The target is a prolyl 4-hydroxylase alpha subunit Fe(2+) 2OG dioxygenase domain-containing protein from Gammaproteobacteria.

Target sequence: MALNVKTRILFYSKRLSIYLVRYPEGHKVVPHVDMVSEGRLYKLNCVLVKPKTGGEFTCEKNVFNLFGRVILFRPDLYQHRVSKIERGNRWLLSFALTQN

Starting minibinder: MSRADELLSELAEEDEDGNYRSQRYFDEDDIDELAENADEIVADRAYVDRARRVLFLAQHQGIDGDGYRELYRRVEEARR

Predicted structure:
């Protein structure tokens, strides 16, 4: 049985959210673009723990990507994905900022 | 205290400044349970607002399922 993705809100306000996510072995994120109702969405994703194999982030265009560890991008504009986690877990600290 | 209130207090606790945090991690099972309480949630504006925040994060974290989709639909409908 596949384990579930676990999420915790560390801080959530009108324009800024900060959350911690654990992606388990076997999980992947299919190519997608994040939906927003209005404005712009920026994400700063900090990969705290990389899985031993798999779980690689790919995005059409990043503002910044430091070896898949610190990634700043527009998830509302550019398709992105994460390959299947073959071994280990992926721990992500995410900062999401919405702008009008 | 109702079950919807208990779940929302655990998943999206409001602080004194009107911001939110989770008391614990949540996953798809928690969203399914929240969806089982959808009638109560959609009847109270404060519950709708808190549920929407949880669902927003669930959407962006890859949590998906029949419970999520149904609750999302009802919450968005109630928001209008």
């Amino acid at each position: 049985m596949a384990l579930n993705v676990k999420t915790r809100i560390l801080f959530y306000s009108k324009r800024l959210s900060i959350y911690l996510v654990r992606y388990p072995e076997g999980h992947k994120v299919v190519p997608h673009v994040d939906m927003v109702s209005e404005g712009r969405l920026y994400k700063l994703n900090c990969v705290l723990v990389k899985p031993k194999t798999g779980g690689e982030f790919t995005c059409e265009k990043n503002v910044f990507n430091l070896f898949g560890r610190v990634i700043l991008f527009r998830p509302d504009l550019y398709q992105h994905r994460v390959s299947k986690i073959e071994r280990g877990n992926r721990w992500l600290l995410s900062f999401a900022l919405t702008q009008n | 205290m109702s079950r919807a209130d208990e779940l929302l207090s655990e998943l999206a606790e409001e602080d004194e400044d009107g911001n939110y945090r989770s008391q614990r991690y949540f996953d798809e099972d928690d969203i399914d349970e929240l969806a089982e309480n959808a009638d109560e949630i959609v009847a109270d504006r404060a519950y709708v607002d808190r549920a929407r925040r949880v669902l927003f994060l669930a959407q962006h974290q890859g949590i998906d399922g029949d419970g999520y989709r149904e609750l999302y639909r009802r919450v968005e409908e109630a928001r209008r």

All structures and outcomes here are computed, and none has been measured.

The R24->Y + H60->G + Q61->I mutant, set against the starting design, comes out far behind in predicted affinity. Binder R24 only grazes the target, but H60 hydrogen bonds to target D34, and Q61 to target Y19. Neither glycine nor isoleucine has a side chain that can make those bonds, and glycine may loosen the binder's third helix. No reliable pose emerges to confirm either explanation.

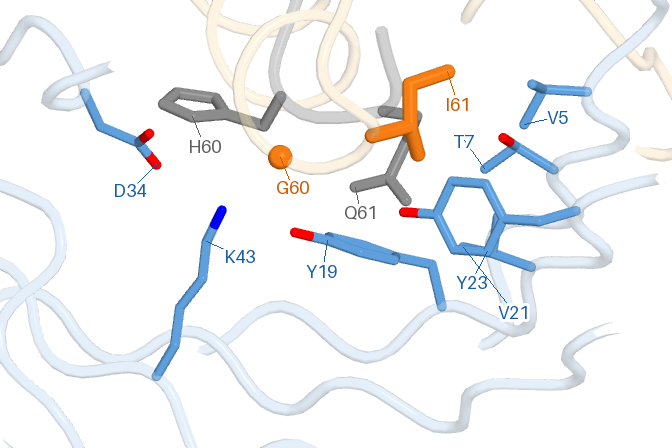
Q61->I and H60->G near target Y19, V21 and D34, with old side chains gray, new ones orange and target residues blue. In every panel, a dashed line is a polar contact in that particular model; the text counts only contacts that most of the models share.

As a result of S22->N + D29->L, predicted affinity drops sharply. Binder S22 sits in a loop, hydrogen bonded to target R8 and I9, while D29 in the second helix bonds to target N4. The mutant cannot be placed with confidence, but asparagine may fit the loop poorly, and leucine has no polar group to offer N4.

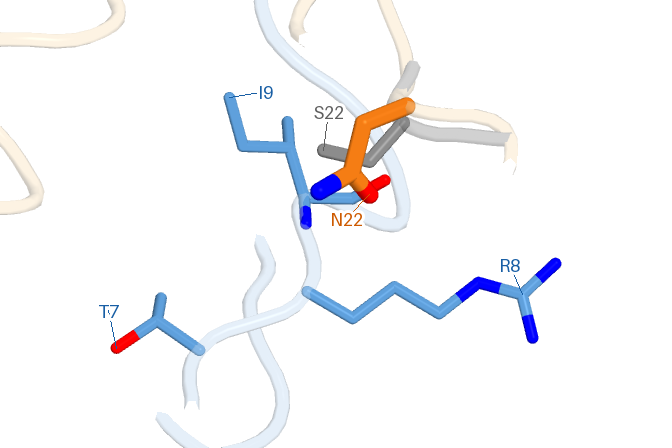
S22->N beside target T7, R8 and I9.

Once F26->Q + H60->F is introduced, the design becomes a weaker binder in the prediction. Binder F26 pairs its backbone with target T7 and rests against T7 and I9, whereas glutamine finds no lasting contact. The new F60 lies against target Y19, V21, L92 and S94 in a different pose, which apparently does not make up for the loss.

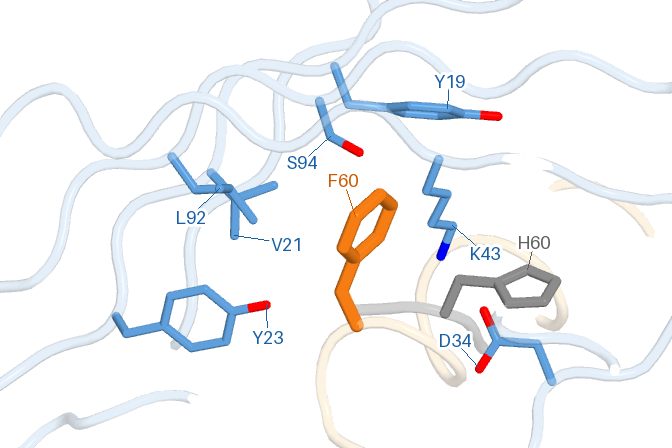
H60->F with target Y19, V21, L92 and S94.

With F26->L + Q61->L, the binder is predicted to hold the target much less firmly. L26 loses its hold on the target strand, and L61 gives up target T7, Y19 and V21 to merely brush V30. The binder shifts toward target H32 and M35, so hydrophobicity alone seems insufficient to keep it seated.

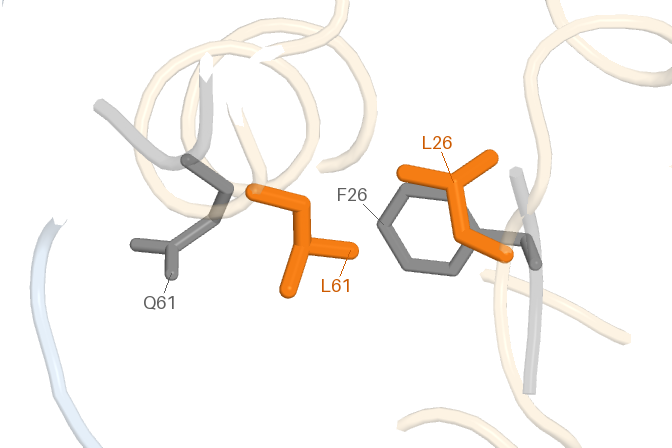
Q61->L and F26->L, with the old binder superimposed on the new pose.

If the binder takes on S22->E + F26->T, its engagement is expected to be badly impaired. Both original residues pair backbone to backbone with the target strand, at I9 and T7 respectively. The new side chains may disfavor the loop shape that permits this, though there is no trustworthy pose to inspect.

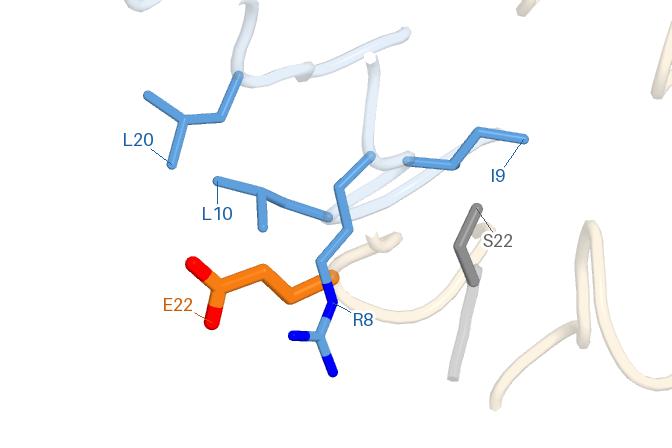
S22->E overlaid on the earlier design's pose, near target R8, I9 and L10.

The modelled interface after L11->F + H60->Y is plausibly less stable. Binder L11, in the first helix, skims target I9, and F11 keeps no steady contact. Y60 leaves target D34 for Y19, V21, L92 and S94, hydrogen bonding to the last. As with F60, the pose changes, suggesting that a large aromatic here favors another way of docking.

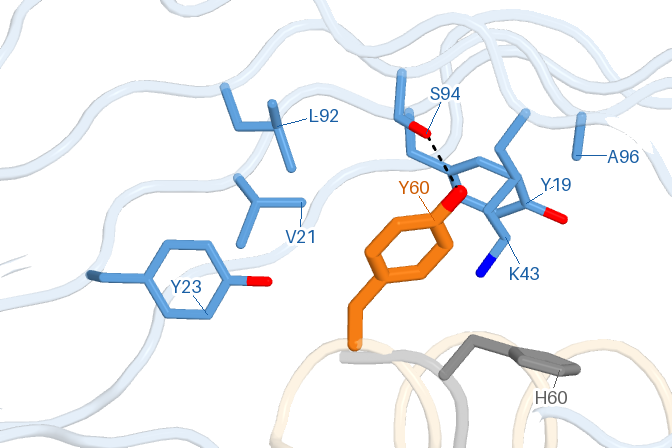
H60->Y among target Y19, V21, L92 and S94.

The predicted affinity of the S22->I + F26->N mutant falls far behind that of the incumbent, still the starting design. The binder docks differently, with I22 only brushing target N4 and V5 and N26 making no persistent contact. Losing the backbone pairing with target T7 and I9 is a likely cause.

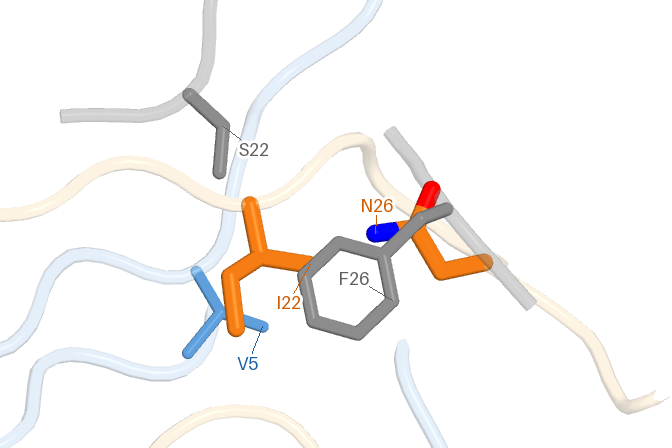
S22->I and F26->N near target V5, with the old binder superimposed on the new pose.

As a result of F26->L + Q61->E, computed affinity decreases greatly. This time L26 keeps the backbone bond to target T7, but lacks the ring's packing against T7 and I9. E61 still touches target T7 and V21 but loses Y19, and the pose shifts. A charge may be unwelcome on this largely nonpolar patch, although either change could be responsible.

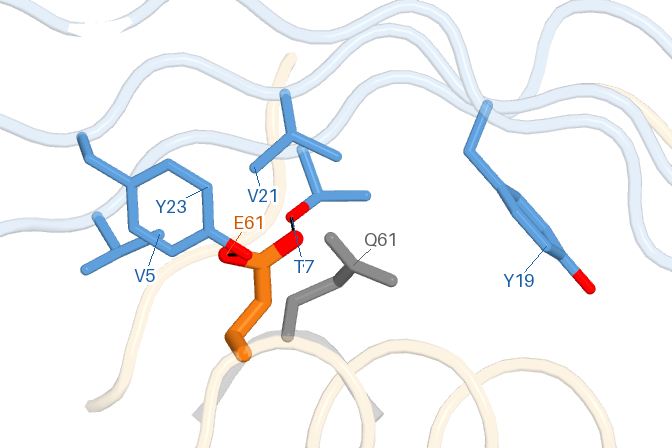
Q61->E with target T7, Y19 and V21.

Once Y20->E + R24->D is introduced, the design is predicted to bind much more weakly. Binder Y20, on a strand, pairs its backbone with target Y12 and packs against it. Glutamate removes the aromatic surface, and D24 reverses a charge at the interface's edge. Without a credible pose, the contacts cannot say which matters.

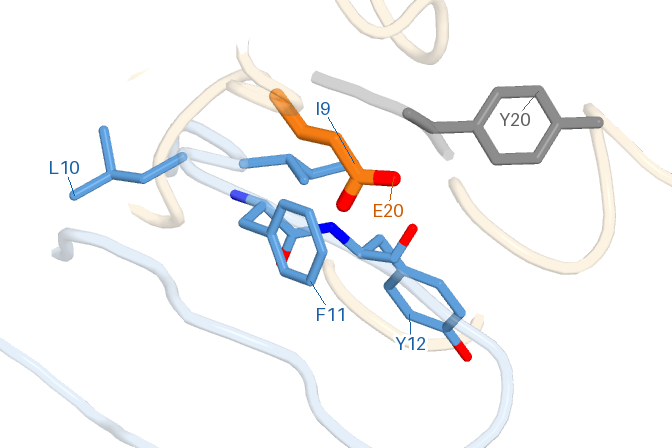
Y20->E overlaid on the earlier design's pose, beside target F11 and Y12.

With N19->I + Y25->F, the binder holds the target more firmly in the prediction. F25 keeps all of the tyrosine's packing against target K6, T7, R8, L20 and W91, so the hydroxyl looks dispensable. On the binder strand, I19 retains target F11 but not S13, while nearby binder R21 gains packing and a hydrogen bond to the backbone of target L10. Both changes carry forward into the new incumbent.

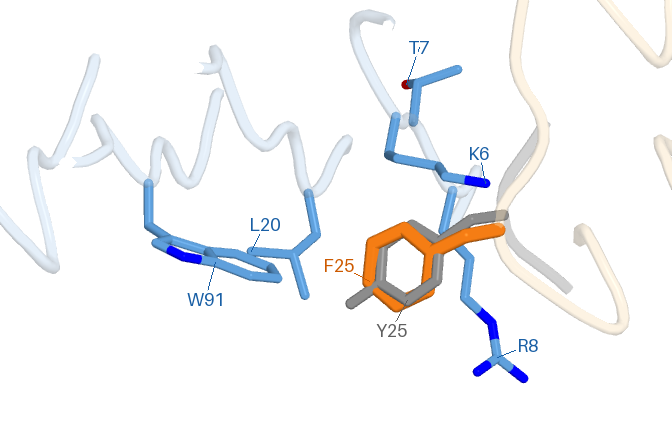
Y25->F against target K6, T7, R8, L20 and W91.

If the binder takes on I19->M + D29->N, its predicted engagement is severely impaired. M19 touches both target F11 and S13, yet binder R21 lets go of target L10, and N29 loses the aspartate's hydrogen bond to target N4. Loosening both ends of the bound segment may account for the drop.

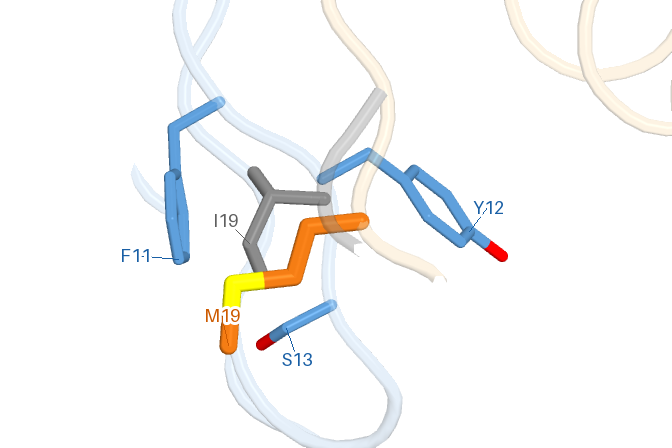
I19->M beside target F11, Y12 and S13.

The modelled interface after Q23->R + L57->V + Q61->T is plausibly more stable. R23 keeps the bond from its backbone to target R8, and the smaller V57, in the third helix, still meets target I9, Y12 and Y19. T61 preserves the glutamine's packing while adding a hydrogen bond to target T7 and another from its backbone to target Y23. Binder F56 also gains contact with target Y12. Threonine's short polar side chain looks well matched, but its effect is not isolated. All three changes are kept.

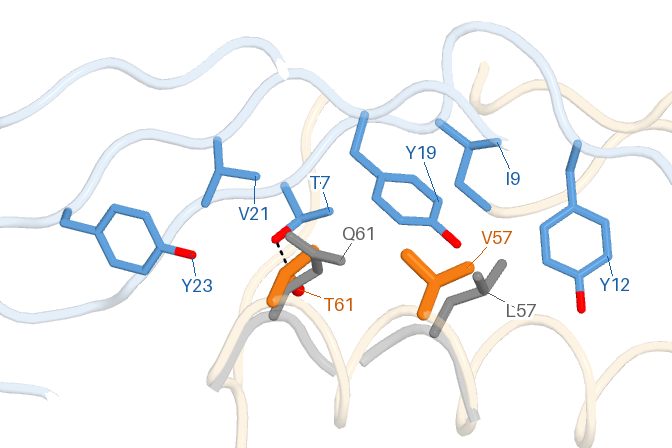
Q61->T and L57->V with target T7, I9, Y12, Y19, V21 and Y23.

Set against this incumbent, the R23->G + R24->Q + F25->L mutant comes out far behind in predicted affinity. G23 loses the bond to target R8, Q24 makes no steady contact, and L25 leaves the site around target L20 and W91 as the pose shifts. A floppier loop and a missing ring could both contribute.

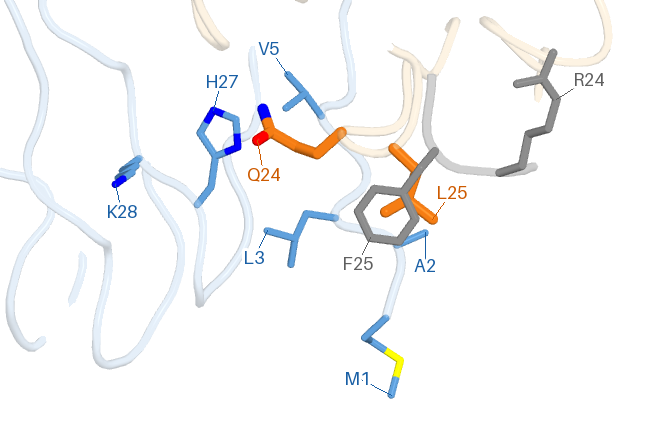
F25->L and R24->Q near target L3, V5 and H27, with the old binder superimposed on the new pose.

After D27->Q + T61->V, predicted affinity roughly holds. Q27 stays against target N4 and K6 but loses the hydrogen bond and salt bridge, and binder D29 also loses its bond to N4. V61 gives up the hydrogen bond to target T7 and adds packing on V5. Those polar links may be dispensable, or the packing may offset them. The incumbent stays.

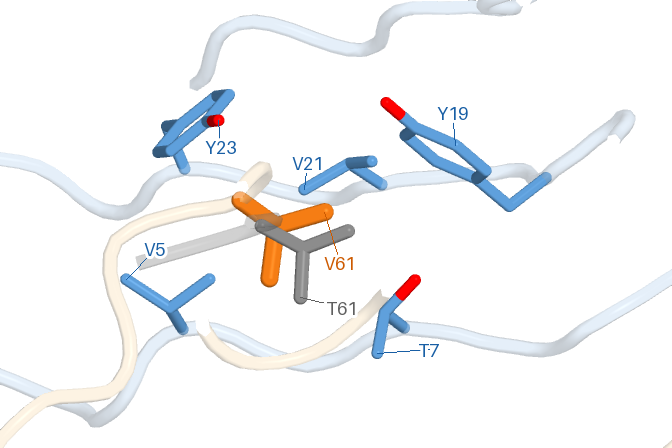
T61->V among target V5, T7, Y19, V21 and Y23.

Once S22->I + F26->Y is introduced, the design is expected to be a much weaker binder. Both backbone pairings survive, but I22 loses target R8 and the serine's side-chain bond to the backbone of target I9. Y26 no longer packs against I9, and binder R21 releases target L10. Backbone pairing apparently needs support from the side chains.

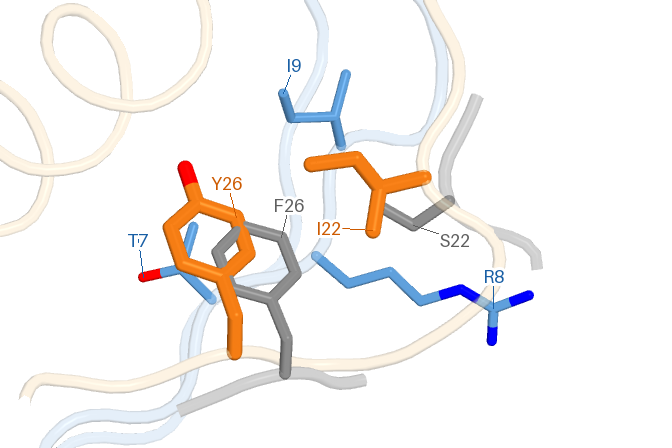
F26->Y and S22->I along target T7, R8 and I9.

With I19->N + H60->D, the binder is predicted to grip the target more firmly. In the incumbent, H60 only grazes target D34, M35 and K43. D60 forms a salt bridge with K43, which may outweigh having the like charge of D34 close by. N19 restores the starting residue and touches target F11 and S13, as I19 does in the incumbent. Binder R21 loses target L10 and binder S22 stops packing against target R8, yet the pair carries forward.

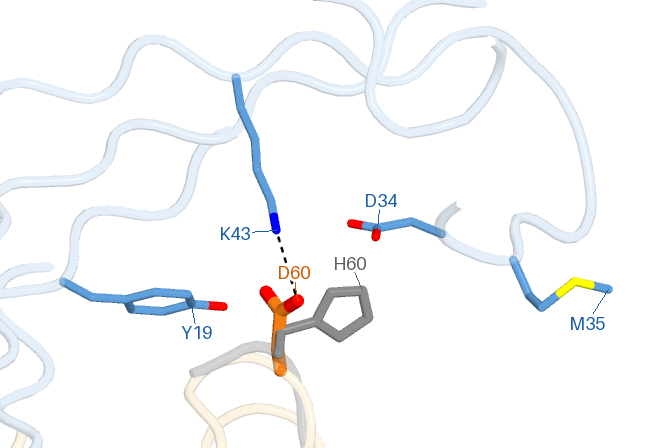
H60->D with target Y19, D34, M35 and K43.

If the binder takes on R23->F + T61->S, its engagement is expected to be impaired. F23 keeps the backbone bond to target R8. S61 retains both hydrogen bonds but loses contact with target Y19, which binder D60 now touches. Threonine's methyl group may matter, though removing the arginine could also cost something.

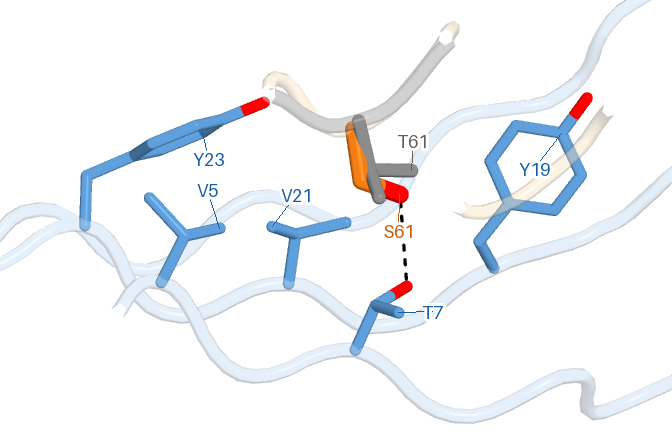
T61->S near target T7, Y19, V21 and Y23.

The best design overall carries Q23->R + Y25->F + L57->V + H60->D + Q61->T. It has a confidently modelled interface and is predicted to bind far better than the start.

Final sequence: MSRADELLSELAEEDEDGNYRSRRFFDEDDIDELAENADEIVADRAYVDRARRVLFVAQDTGIDGDGYRELYRRVEEARR

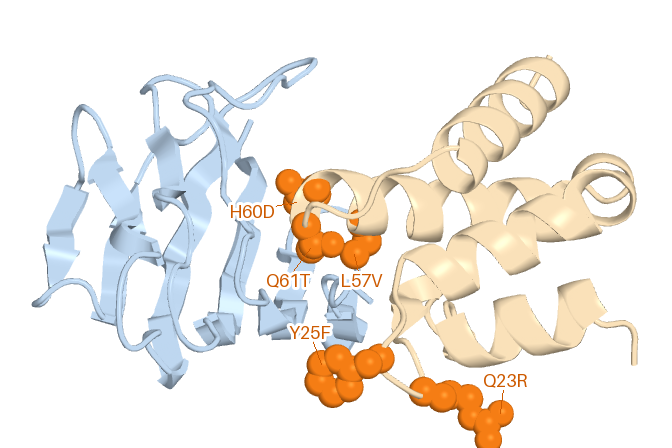
The whole final complex, with the target pale blue, the binder pale orange and side chains that differ from the start as orange spheres.

The predictions favor a binder that runs along the target's strand residues, pairing binder Y20, S22 and F26 with the backbones of target Y12, I9 and T7. They favor a small hydrogen-bonding serine at 22, phenylalanine at 26 against target I9, and an aromatic ring at 25 against target L20 and W91. Every mutant altering 22 or 26 fares worse, though always with a second change present. Binder 23 bonds through its backbone, and the salt bridge from binder D27 to target K6 appears negotiable.

On the binder's third helix, the favored combination is a compact hydrophobic residue at 57, aspartate at 60 facing target K43, and a small beta-branched residue at 61 over target T7, Y19 and V21, either threonine or possibly valine. The predictions argue against phenylalanine or tyrosine at 60, bulkier residues at 22, and removing the rings at 20, 25 or 26.